How an antibody Fv settles on an EF-hand domain-containing protein from Planctomycetia

The target is an EF-hand domain-containing protein from Planctomycetia, and the sequence shown may be one domain of a longer chain. EF-hands are helix-loop-helix motifs, many of which bind calcium. Every structure and every binding outcome on this page is computed, and nothing has been measured.

Target sequence: MTTLAAPTTWVESIGALRLPSRSDRRLRELMDRNNEGRLSPDEREELESLVELSESMSLVRAEALRLLGRSPQ

The binder is an antibody Fv, a heavy variable domain (H:) paired with a light one (L:). Residues with a prefix belong to the binder, and target residues are called the target's. Numbers run sequentially along each chain, so they do not follow the usual antibody numbering schemes.

Starting design: VH: QVQLVQSGAEVKKPGSSVKVSCKASGDNFITLVISWVRQAPGQGLEWMGGIKGYSGTPNYAPKFQDTVTITADKSTNTVYMEMRSLRSEDTAVYYCASWSFMQEPPLALYPWGQGTLVTVSS VL: QSALTQPASVSGSPGQSITISCTGTSSDVVGFGFVSWYQQHPGKAPKLMIFDDSKRPSGVSNRFSGSKSGNTASLTISGLQVEDEADYYCSSLIISELRYVFGGGTKLTVL

The predicted pose of the binder on its target:
Amino acid sequence: MTTLAAPTTWVESIGALRLPSRSDRRLRELMDRNNEGRLSPDEREELESLVELSESMSLVRAEALRLLGRSPQ
Amino acid sequence: QVQLVQSGAEVKKPGSSVKVSCKASGDNFITLVISWVRQAPGQGLEWMGGIKGYSGTPNYAPKFQDTVTITADKSTNTVYMEMRSLRSEDTAVYYCASWSFMQEPPLALYPWGQGTLVTVSS
Amino acid sequence: QSALTQPASVSGSPGQSITISCTGTSSDVVGFGFVSWYQQHPGKAPKLMIFDDSKRPSGVSNRFSGSKSGNTASLTISGLQVEDEADYYCSSLIISELRYVFGGGTKLTVL
């Protein structure tokens, strides 16, 4: 498999990635509407996109944390 | 606080198929990844595949790719695992279990369904 | 053919401490980390005991501890009790493939 070398500080910055506060608030609002059965079709699409983004960021963040603290051999 | 409730035990003949359901109750099924894990009698846990709640996109362990279909019904918060061309060695308890990047505990299989016994015999 | 190797069995007496190991089987088992441990009593679903290598979920006794060093994770149970007799499985999440791998399981006998 192909690997790249990266500066430790860059990996640390990846481990600190978070959704911007407005996006995070919007995600929570849509999740609340979903739990209450009040999503429109457009809001459902928006919610699904934000969940996908949040998952992708969490995966990248998790791998950065593994590299910094749980992985070398 | 997600809870997973599975459909009841099944007795099947070789060559037939089975479809096991896993209903998630509680908040925000859309954030979950539901995994299927089987355990043959006296044997260990074996991950079969999973499905993302938000997209309905499944993935499979190579061993099960040709015989298993995992689907989701977002309207009922229910995931299905269908296994085709059953053989006697497919006799096992089939569990669903969830994990999420957005809920605690993250990245761990929690909670687990109660398990569904599928018996394949003539 | 588990990618994670556990001893088949371990035994101890009430009050003792025991350790169960979980080892990645090759240096290219990508993504060994985010280790979880599950306890399974006969006829029951697995119960999460340890996640993220060493964290305990709410409601799990502090007699259970997890650690990881290099390619080996360990579950330690102190103050063994008869009810700790069960099967124990380690798992690791392979992030790049979004799949779990399980160890072969360890039967703990309390004598």

The starting design lies mostly across target helices, and the heavy chain covers one end of the site. In CDR-H1, H:D27 and H:N28 meet the target's N35, H:N28 and H:T31 rest on M31, and H:I30 sits against L47 and E48. In CDR-H2, H:K52 forms a salt bridge with the target's E55, while H:Y54 lies over V51, E52 and E55 and hydrogen-bonds to E55. The framework residue H:K74 pairs with E48. In CDR-H3, H:F101 covers E55, S58 and L59, and H:M102 reaches L27 and S54. The light chain takes the other end: L:F34 in CDR-L1 sits on A62, R66 and R70, L:D52 in CDR-L2 forms a salt bridge with R70, and L:I95 and L:L98 in CDR-L3 cover L59, with L:I95 also on A62. Each round below changes one or more residues of the current best design, the parent.

Round 1 combines H:I30P and H:Y54K. In the parent, H:I30 is a greasy CDR-H1 contact on the target's L47 and E48, and H:Y54 spans V51, E52 and E55 with a hydrogen bond to E55. The pair scores far below the parent, which stays in place. The model cannot place either new side chain reliably. A lysine near the target's acids is not an obvious mismatch in charge, so the trouble may lie in the lost tyrosine ring or in the stiff proline, and the round cannot say which.

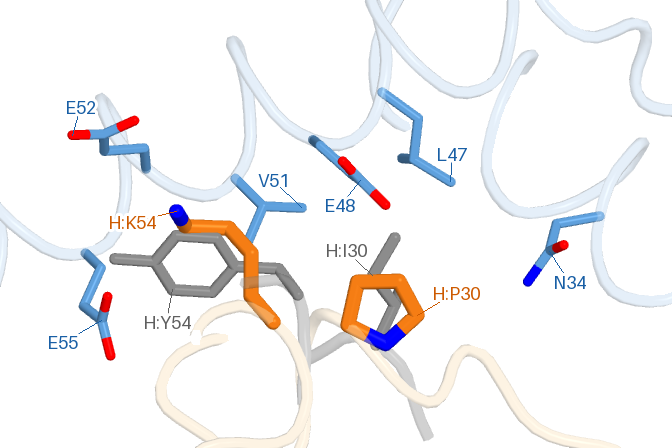
Close-up of H:Y54K and H:I30P near the target's N34, L47, E48, V51, E52 and E55, with the old side chains gray, the new ones orange and the target's residues blue. Each close-up shows one of several predicted models, with close polar atoms joined by dashes; some don't hold up in repeat predictions, and the text doesn't count them.

Round 2 returns to the same CDR-H2 position with a single mutation, H:Y54H. The tyrosine it replaces covers the target's V51, E52 and E55 and hydrogen-bonds to E55. The histidine is predicted to bind about as tightly as the parent, so the parent does not change. H:H54 still sits on V51 and E52 and keeps a hydrogen bond to E55, and H:M102 now also reaches M31. Histidine is smaller than tyrosine but is likewise aromatic and polar, which probably explains how it can stand in.

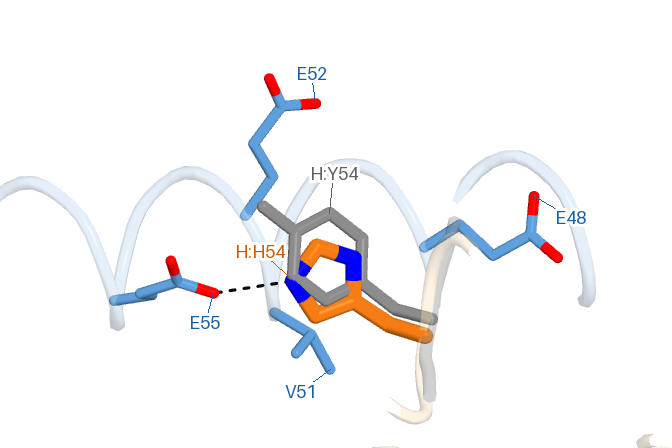
Close-up of H:Y54H near the target's E48, V51, E52 and E55.

Round 3 moves to CDR-L1 with L:F32L and L:F34V. L:F32 only grazes the target's R66, while L:F34 lies against A62, R66 and R70. Together the mutations are expected to reduce affinity, and the parent is kept. Neither new side chain holds a lasting contact with the target, and the whole pose shifts. Valine is smaller than phenylalanine and has no ring, so it likely fails to fill the space at position 34, though the change at 32 may contribute.

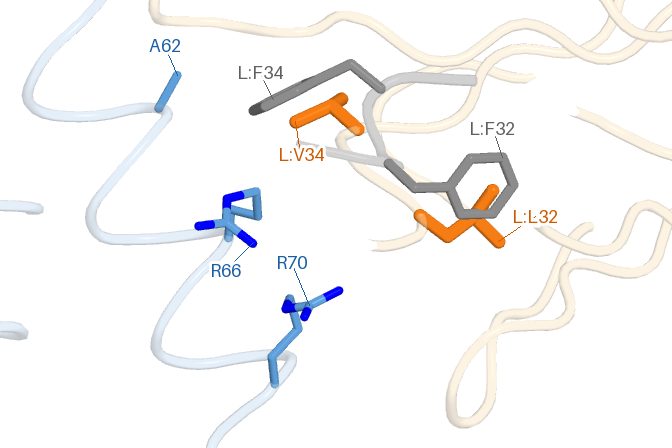
Close-up of L:F34V and L:F32L near the target's A62, R66 and R70.

Round 4 pairs L:V30E in CDR-L1 with L:S96L in CDR-L3. Neither L:V30 nor L:S96 has a lasting contact with the target in the parent. This pair is computed to be favorable, and both mutations carry forward into a new parent. The backbone of L:E30 now hydrogen-bonds to the target's R66, L:L96 rests on E63, and H:M102 gains M31. The larger leucine plausibly adds buried surface where serine was too short to reach, but the two mutations arrive together and their shares cannot be separated.

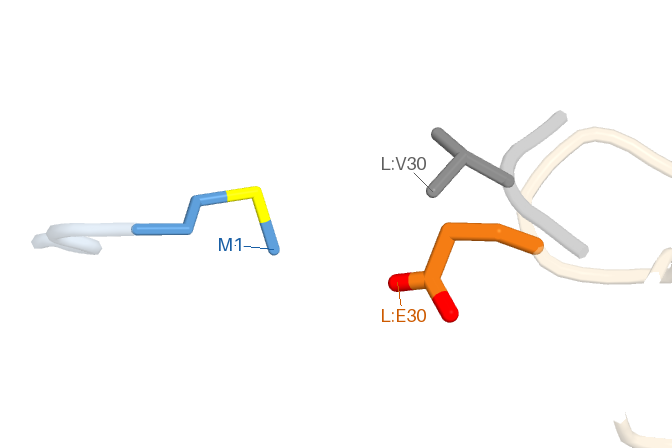
Close-up of L:V30E near the target's M1.

Round 5 makes three changes: H:T31Y in CDR-H1, L:V29D in CDR-L1 and L:I95W in CDR-L3. H:T31 sits on the target's M31, L:V29 has no lasting contact, and L:I95 nestles against L59, A62 and E63. The triple mutant is predicted to bind much more weakly, so the parent carries on unchanged. None of the new side chains has a trustworthy placement. Two of the mutations put a much bulkier ring into an existing contact, and crowding is a reasonable suspicion, but nothing here assigns the loss to one of the three.

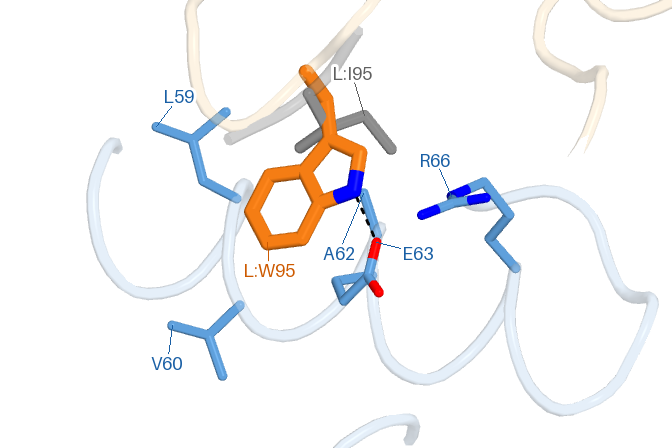
Close-up of L:I95W near the target's L59, V60, A62, E63 and R66.

Round 6 is H:D27E, which lengthens an acidic side chain in CDR-H1. H:D27 rests on the target's N35. The variant scores level with the parent, which therefore remains. H:E27 stays on N35 and adds a hydrogen bond to it. The charge is the same and the neighbor is the same, so little seems to be at stake; the extra hydrogen bond brings no predicted gain.

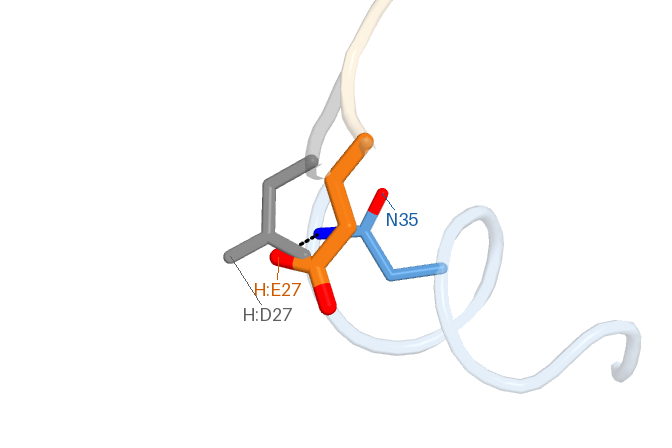
Close-up of H:D27E near the target's N35.

Round 7 changes one CDR-L1 residue, L:F34L. In the current parent, L:F34 covers the target's A62, L65 and R66. The leucine is expected to reduce affinity, and the phenylalanine stays. L:L34 leaves those three residues and sits on P72 instead. Leucine is hydrophobic too, so greasiness alone does not appear to be enough; the broad, flat ring is probably what suits this surface.

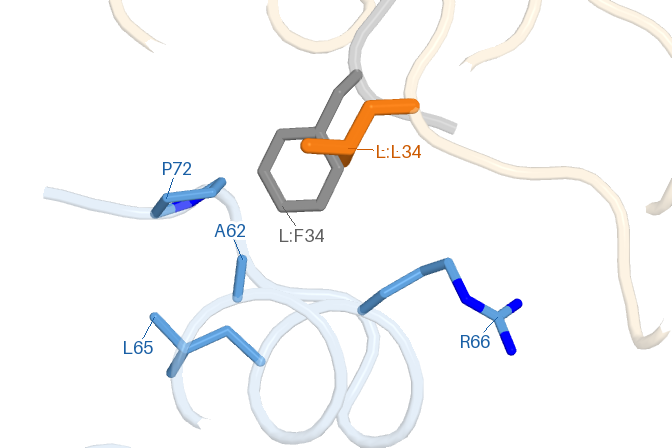
Close-up of L:F34L near the target's A62, L65, R66 and P72.

Round 8 is L:V29E, again in CDR-L1, at a residue with no lasting contact in the parent. It is predicted to bind about as tightly as before, and the parent holds. L:E29 now touches the target's M1, and the backbone of L:D28 hydrogen-bonds to R66, while H:M102 loses M31. These small gains and the loss may simply offset each other.

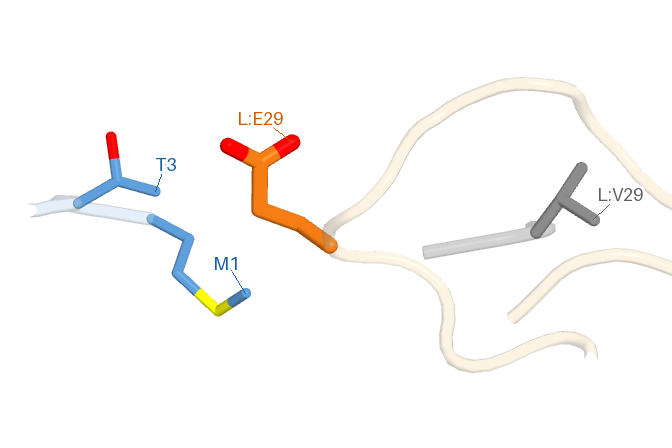
Close-up of L:V29E near the target's M1 and T3, with the parent binder laid onto the new pose.

Round 9 takes L:I95W by itself. L:I95 sits in CDR-L3 against the target's L59, A62 and E63. Alone, the tryptophan scores far below the parent, and it is not kept. L:W95 still touches L59 and E63 but no longer A62, and the neighboring L:L96 loses E63. The likely reason is size: the large indole seems to be too much for a spot that a compact isoleucine fills.

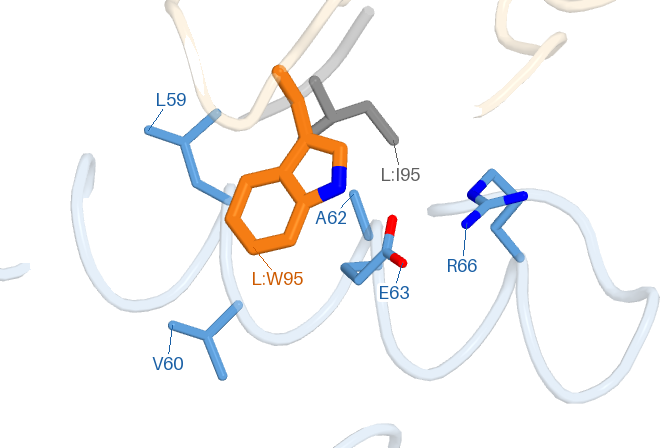
Close-up of L:I95W near the target's L59, V60, A62, E63 and R66.

Round 10 brings together H:Y54K, L:G31Y and L:I95H. H:Y54 covers the target's V51, E52 and E55 and hydrogen-bonds to E55, L:G31 just brushes R66, and L:I95 sits on L59, A62 and E63. The combination is computed to be strongly unfavorable, and the parent survives intact. No new side chain can be placed with any confidence. Histidine is more polar than isoleucine and may suit the greasy L59 and A62 poorly, but the three changes cannot be told apart.

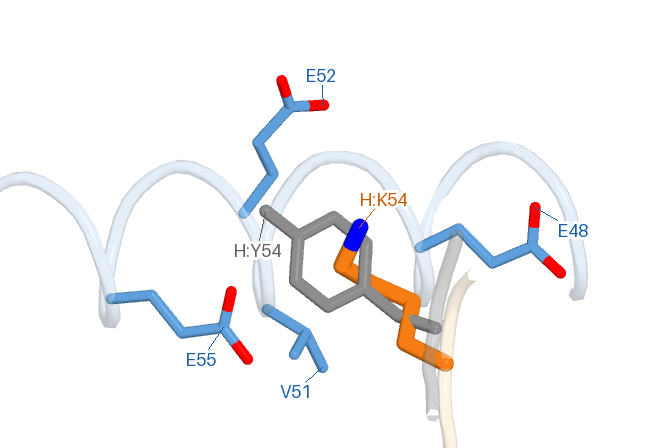
Close-up of H:Y54K near the target's E48, V51, E52 and E55.

Round 11 is H:L107Q, late in CDR-H3, where the leucine has only a marginal contact with the target's A62. The swap makes no real difference to the predicted binding, and the parent stays. H:Q107 has no lasting contact, while in CDR-L2 L:D52 comes to rest on P72 and the side chain of L:K55 hydrogen-bonds to the backbone of P72. A residue that contributes so little contact probably has little to lose.

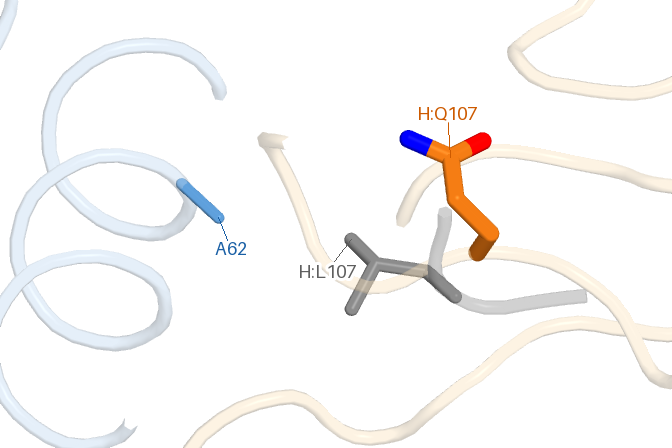
Close-up of H:L107Q near the target's A62.

Round 12 joins H:I30A to L:G33L. H:I30 sits on the target's L47, and L:G33 lies at the fringe of R66. Affinity is expected to fall sharply, and neither mutation is retained. The model gives no dependable position for either residue. Alanine removes most of the isoleucine's greasy surface, and leucine puts bulk where glycine had none; either could be responsible.

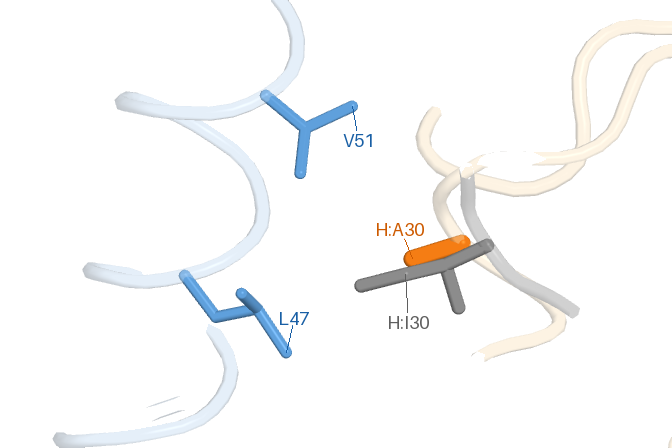
Close-up of H:I30A near the target's L47 and V51.

Round 13 changes two CDR-L1 residues, L:E30G and L:F32Y. In the parent, the backbone of L:E30 hydrogen-bonds to the target's R66, and L:F32 makes slight contact with the same arginine. The double mutant is predicted to bind far more weakly, leaving the parent as it was. Neither residue is placed reliably. Glycine makes a loop more flexible, which might disturb this stretch, but the added tyrosine hydroxyl cannot be excluded as the cause.

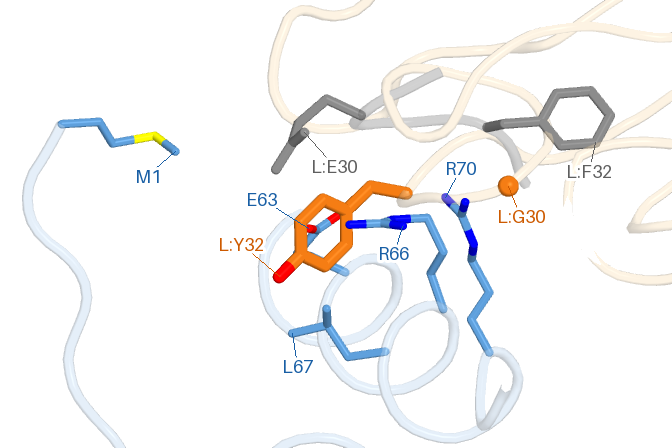
Close-up of L:F32Y and L:E30G near the target's M1, E63, R66, L67 and R70, with the variant laid onto the parent's pose.

Round 14 couples H:M102L in CDR-H3 with L:F32E in CDR-L1. H:M102 rests on the target's L27 and M31, and L:F32 has its light touch on R66. The pair scores below the parent and is dropped. Contacts at both positions look unchanged, but the backbone hydrogen bond from H:N28 to N35 disappears. That loss may matter, yet the contacts do not show which mutation lies behind it.

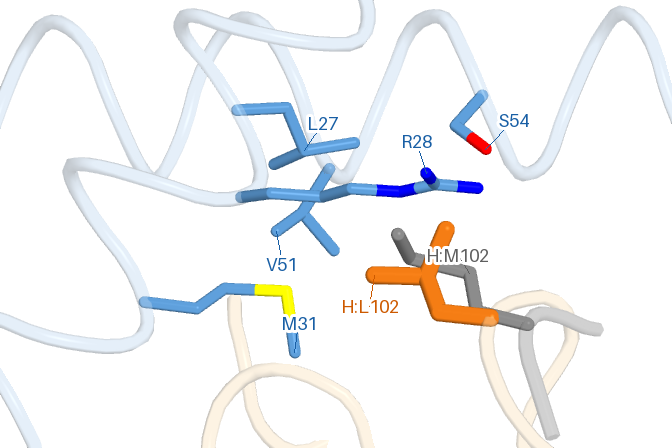
Close-up of H:M102L near the target's L27, R28, M31, V51 and S54.

Round 15 is L:F34D, at the CDR-L1 phenylalanine that covers the target's A62, L65 and R66. The aspartate is computed to be unfavorable, so the phenylalanine remains. L:D34 keeps no lasting contact, and H:M102 also lets go of M31. An acid could in principle attract R66, but no such pairing appears; a small charged group probably cannot replace a ring over A62 and L65.

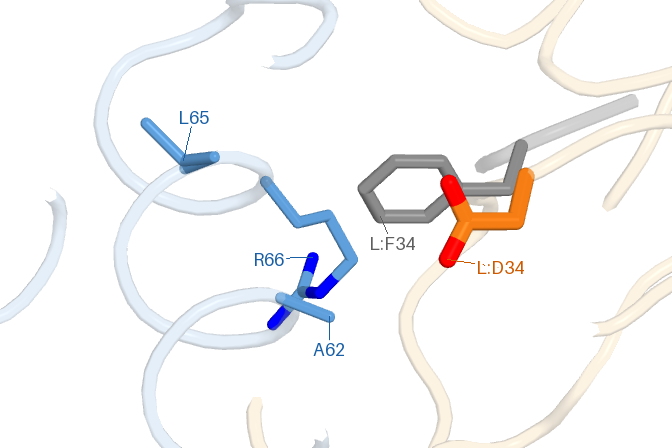
Close-up of L:F34D near the target's A62, L65 and R66.

Round 16 is H:W99R in CDR-H3, where the tryptophan has no lasting contact with the target. The arginine is predicted to bind more tightly, and H:R99 becomes part of a new parent. It forms a salt bridge with the target's E55, and L:D52 now rests on P72. Opposite charge is the simplest explanation: a residue that was idle at the interface now answers an acid.

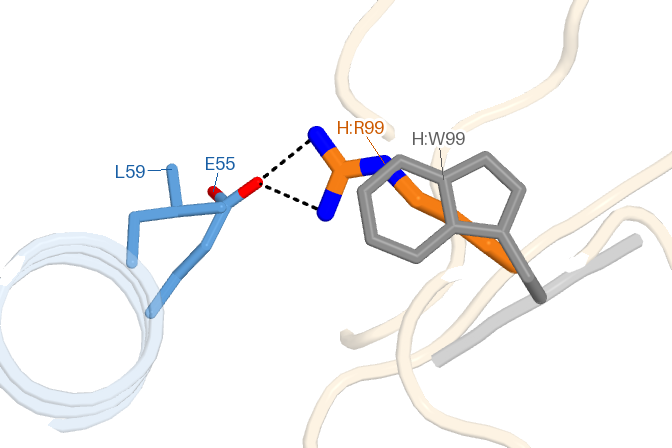
Close-up of H:W99R near the target's E55 and L59.

Round 17 carries H:G53S in CDR-H2, H:P106A in CDR-H3 and L:L98E in CDR-L3. H:G53 and H:P106 have no lasting contact with the target, while L:L98 sits on L59. The trio is expected to enhance affinity, and all three mutations enter the new parent. H:S53 and H:A106 still touch nothing lasting. L:E98 stays on L59 but brings a negative charge close to the target's E55, which on its own should be unhelpful. Elsewhere H:V33 gains E55, H:F101 gains L27 and H:L107 gains A62. These added contacts may account for the improvement, but which mutation produces them is unresolved.

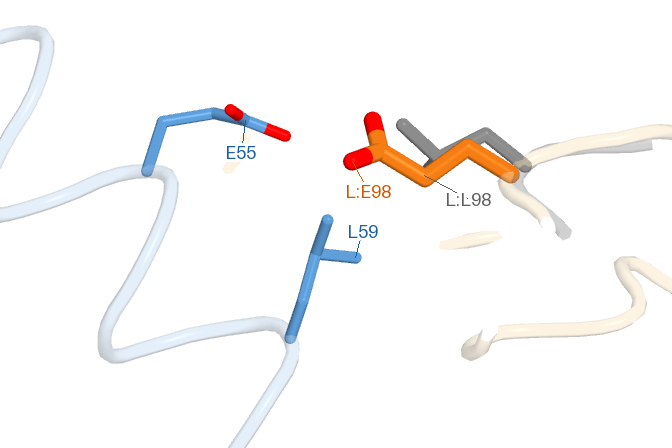
Close-up of L:L98E near the target's E55 and L59.

Round 18 combines H:D27L with L:E30V, which restores the starting residue at L:30. H:D27 rests on the target's N35, and L:E30 now sits on M1. The result is on a par with the parent, which is left as it stands. H:L27 stays on N35, L:V30 has no lasting contact, and L:F34 loses A62. Neither acid seems essential in this setting, although two opposing effects could also cancel.

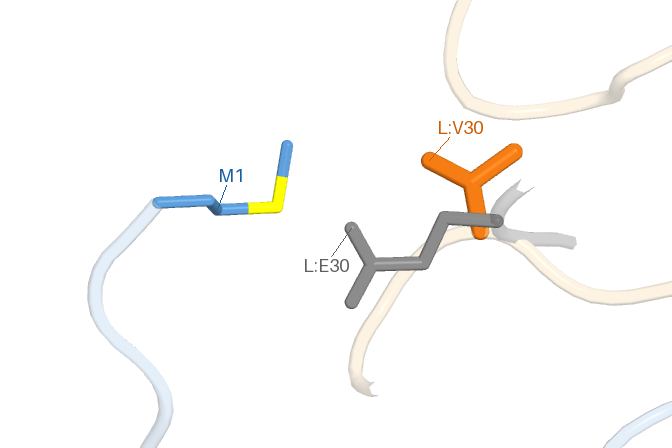
Close-up of L:E30V near the target's M1.

The best design overall is therefore the one from round 17. It differs from the start by H:G53S, H:W99R, H:P106A, L:V30E, L:S96L and L:L98E, and it is predicted to bind far more tightly than the starting design.

Final design: VH: QVQLVQSGAEVKKPGSSVKVSCKASGDNFITLVISWVRQAPGQGLEWMGGIKSYSGTPNYAPKFQDTVTITADKSTNTVYMEMRSLRSEDTAVYYCASRSFMQEPALALYPWGQGTLVTVSS VL: QSALTQPASVSGSPGQSITISCTGTSSDVEGFGFVSWYQQHPGKAPKLMIFDDSKRPSGVSNRFSGSKSGNTASLTISGLQVEDEADYYCSSLIILEERYVFGGGTKLTVL

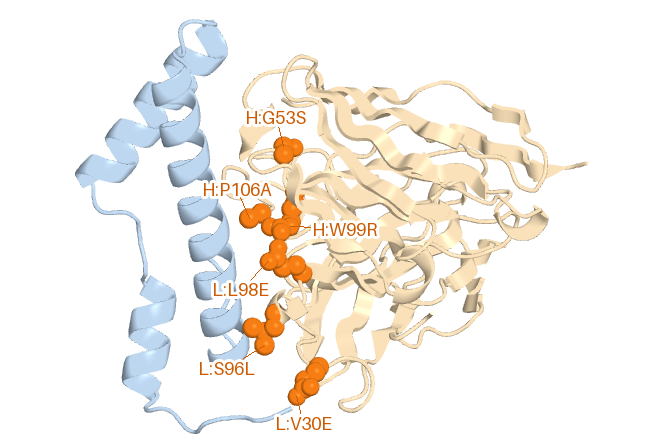
The whole final complex, with the target in pale blue, the binder in pale orange and the side chains that differ from the start as orange spheres.

What this target wants, as far as the predictions go, is a binder that meets both its acids and its greasy helix surface. The acidic side is clearest at E55, where the final model has H:K52 and H:R99 in salt bridges and H:Y54 in a hydrogen bond; H:K74 pairs with E48 in the same way. The gain from H:W99R, made alone, is the best evidence that a positive side chain pays off here. At H:54 the predictions favor an aromatic, polar residue, either tyrosine or histidine. Lysine appears there only in combinations that fail, so it is suspect rather than excluded.

On the greasy side, L:34 gives the firmest lesson. Phenylalanine is favored over A62, L65 and R66, and leucine and aspartate each lose on their own. L:95 favors a compact, branched hydrophobic residue such as isoleucine, and tryptophan is best avoided; histidine is doubtful, having come only with other changes. H:30 probably wants isoleucine against L47 and E48, since both proline and alanine sit in much weaker designs, but neither was isolated. Leucine at L:96 is a reasonable choice beside E63, with its credit shared with L:V30E.

Other positions look forgiving. H:27 accepts aspartate or glutamate, and apparently leucine, while L:V29E and H:L107Q change little. Changes at L:32 always accompany others in losing designs, so keeping phenylalanine is the cautious choice. L:E98 belongs to the best design, but its closeness to E55 is no argument for adding more negative charge there.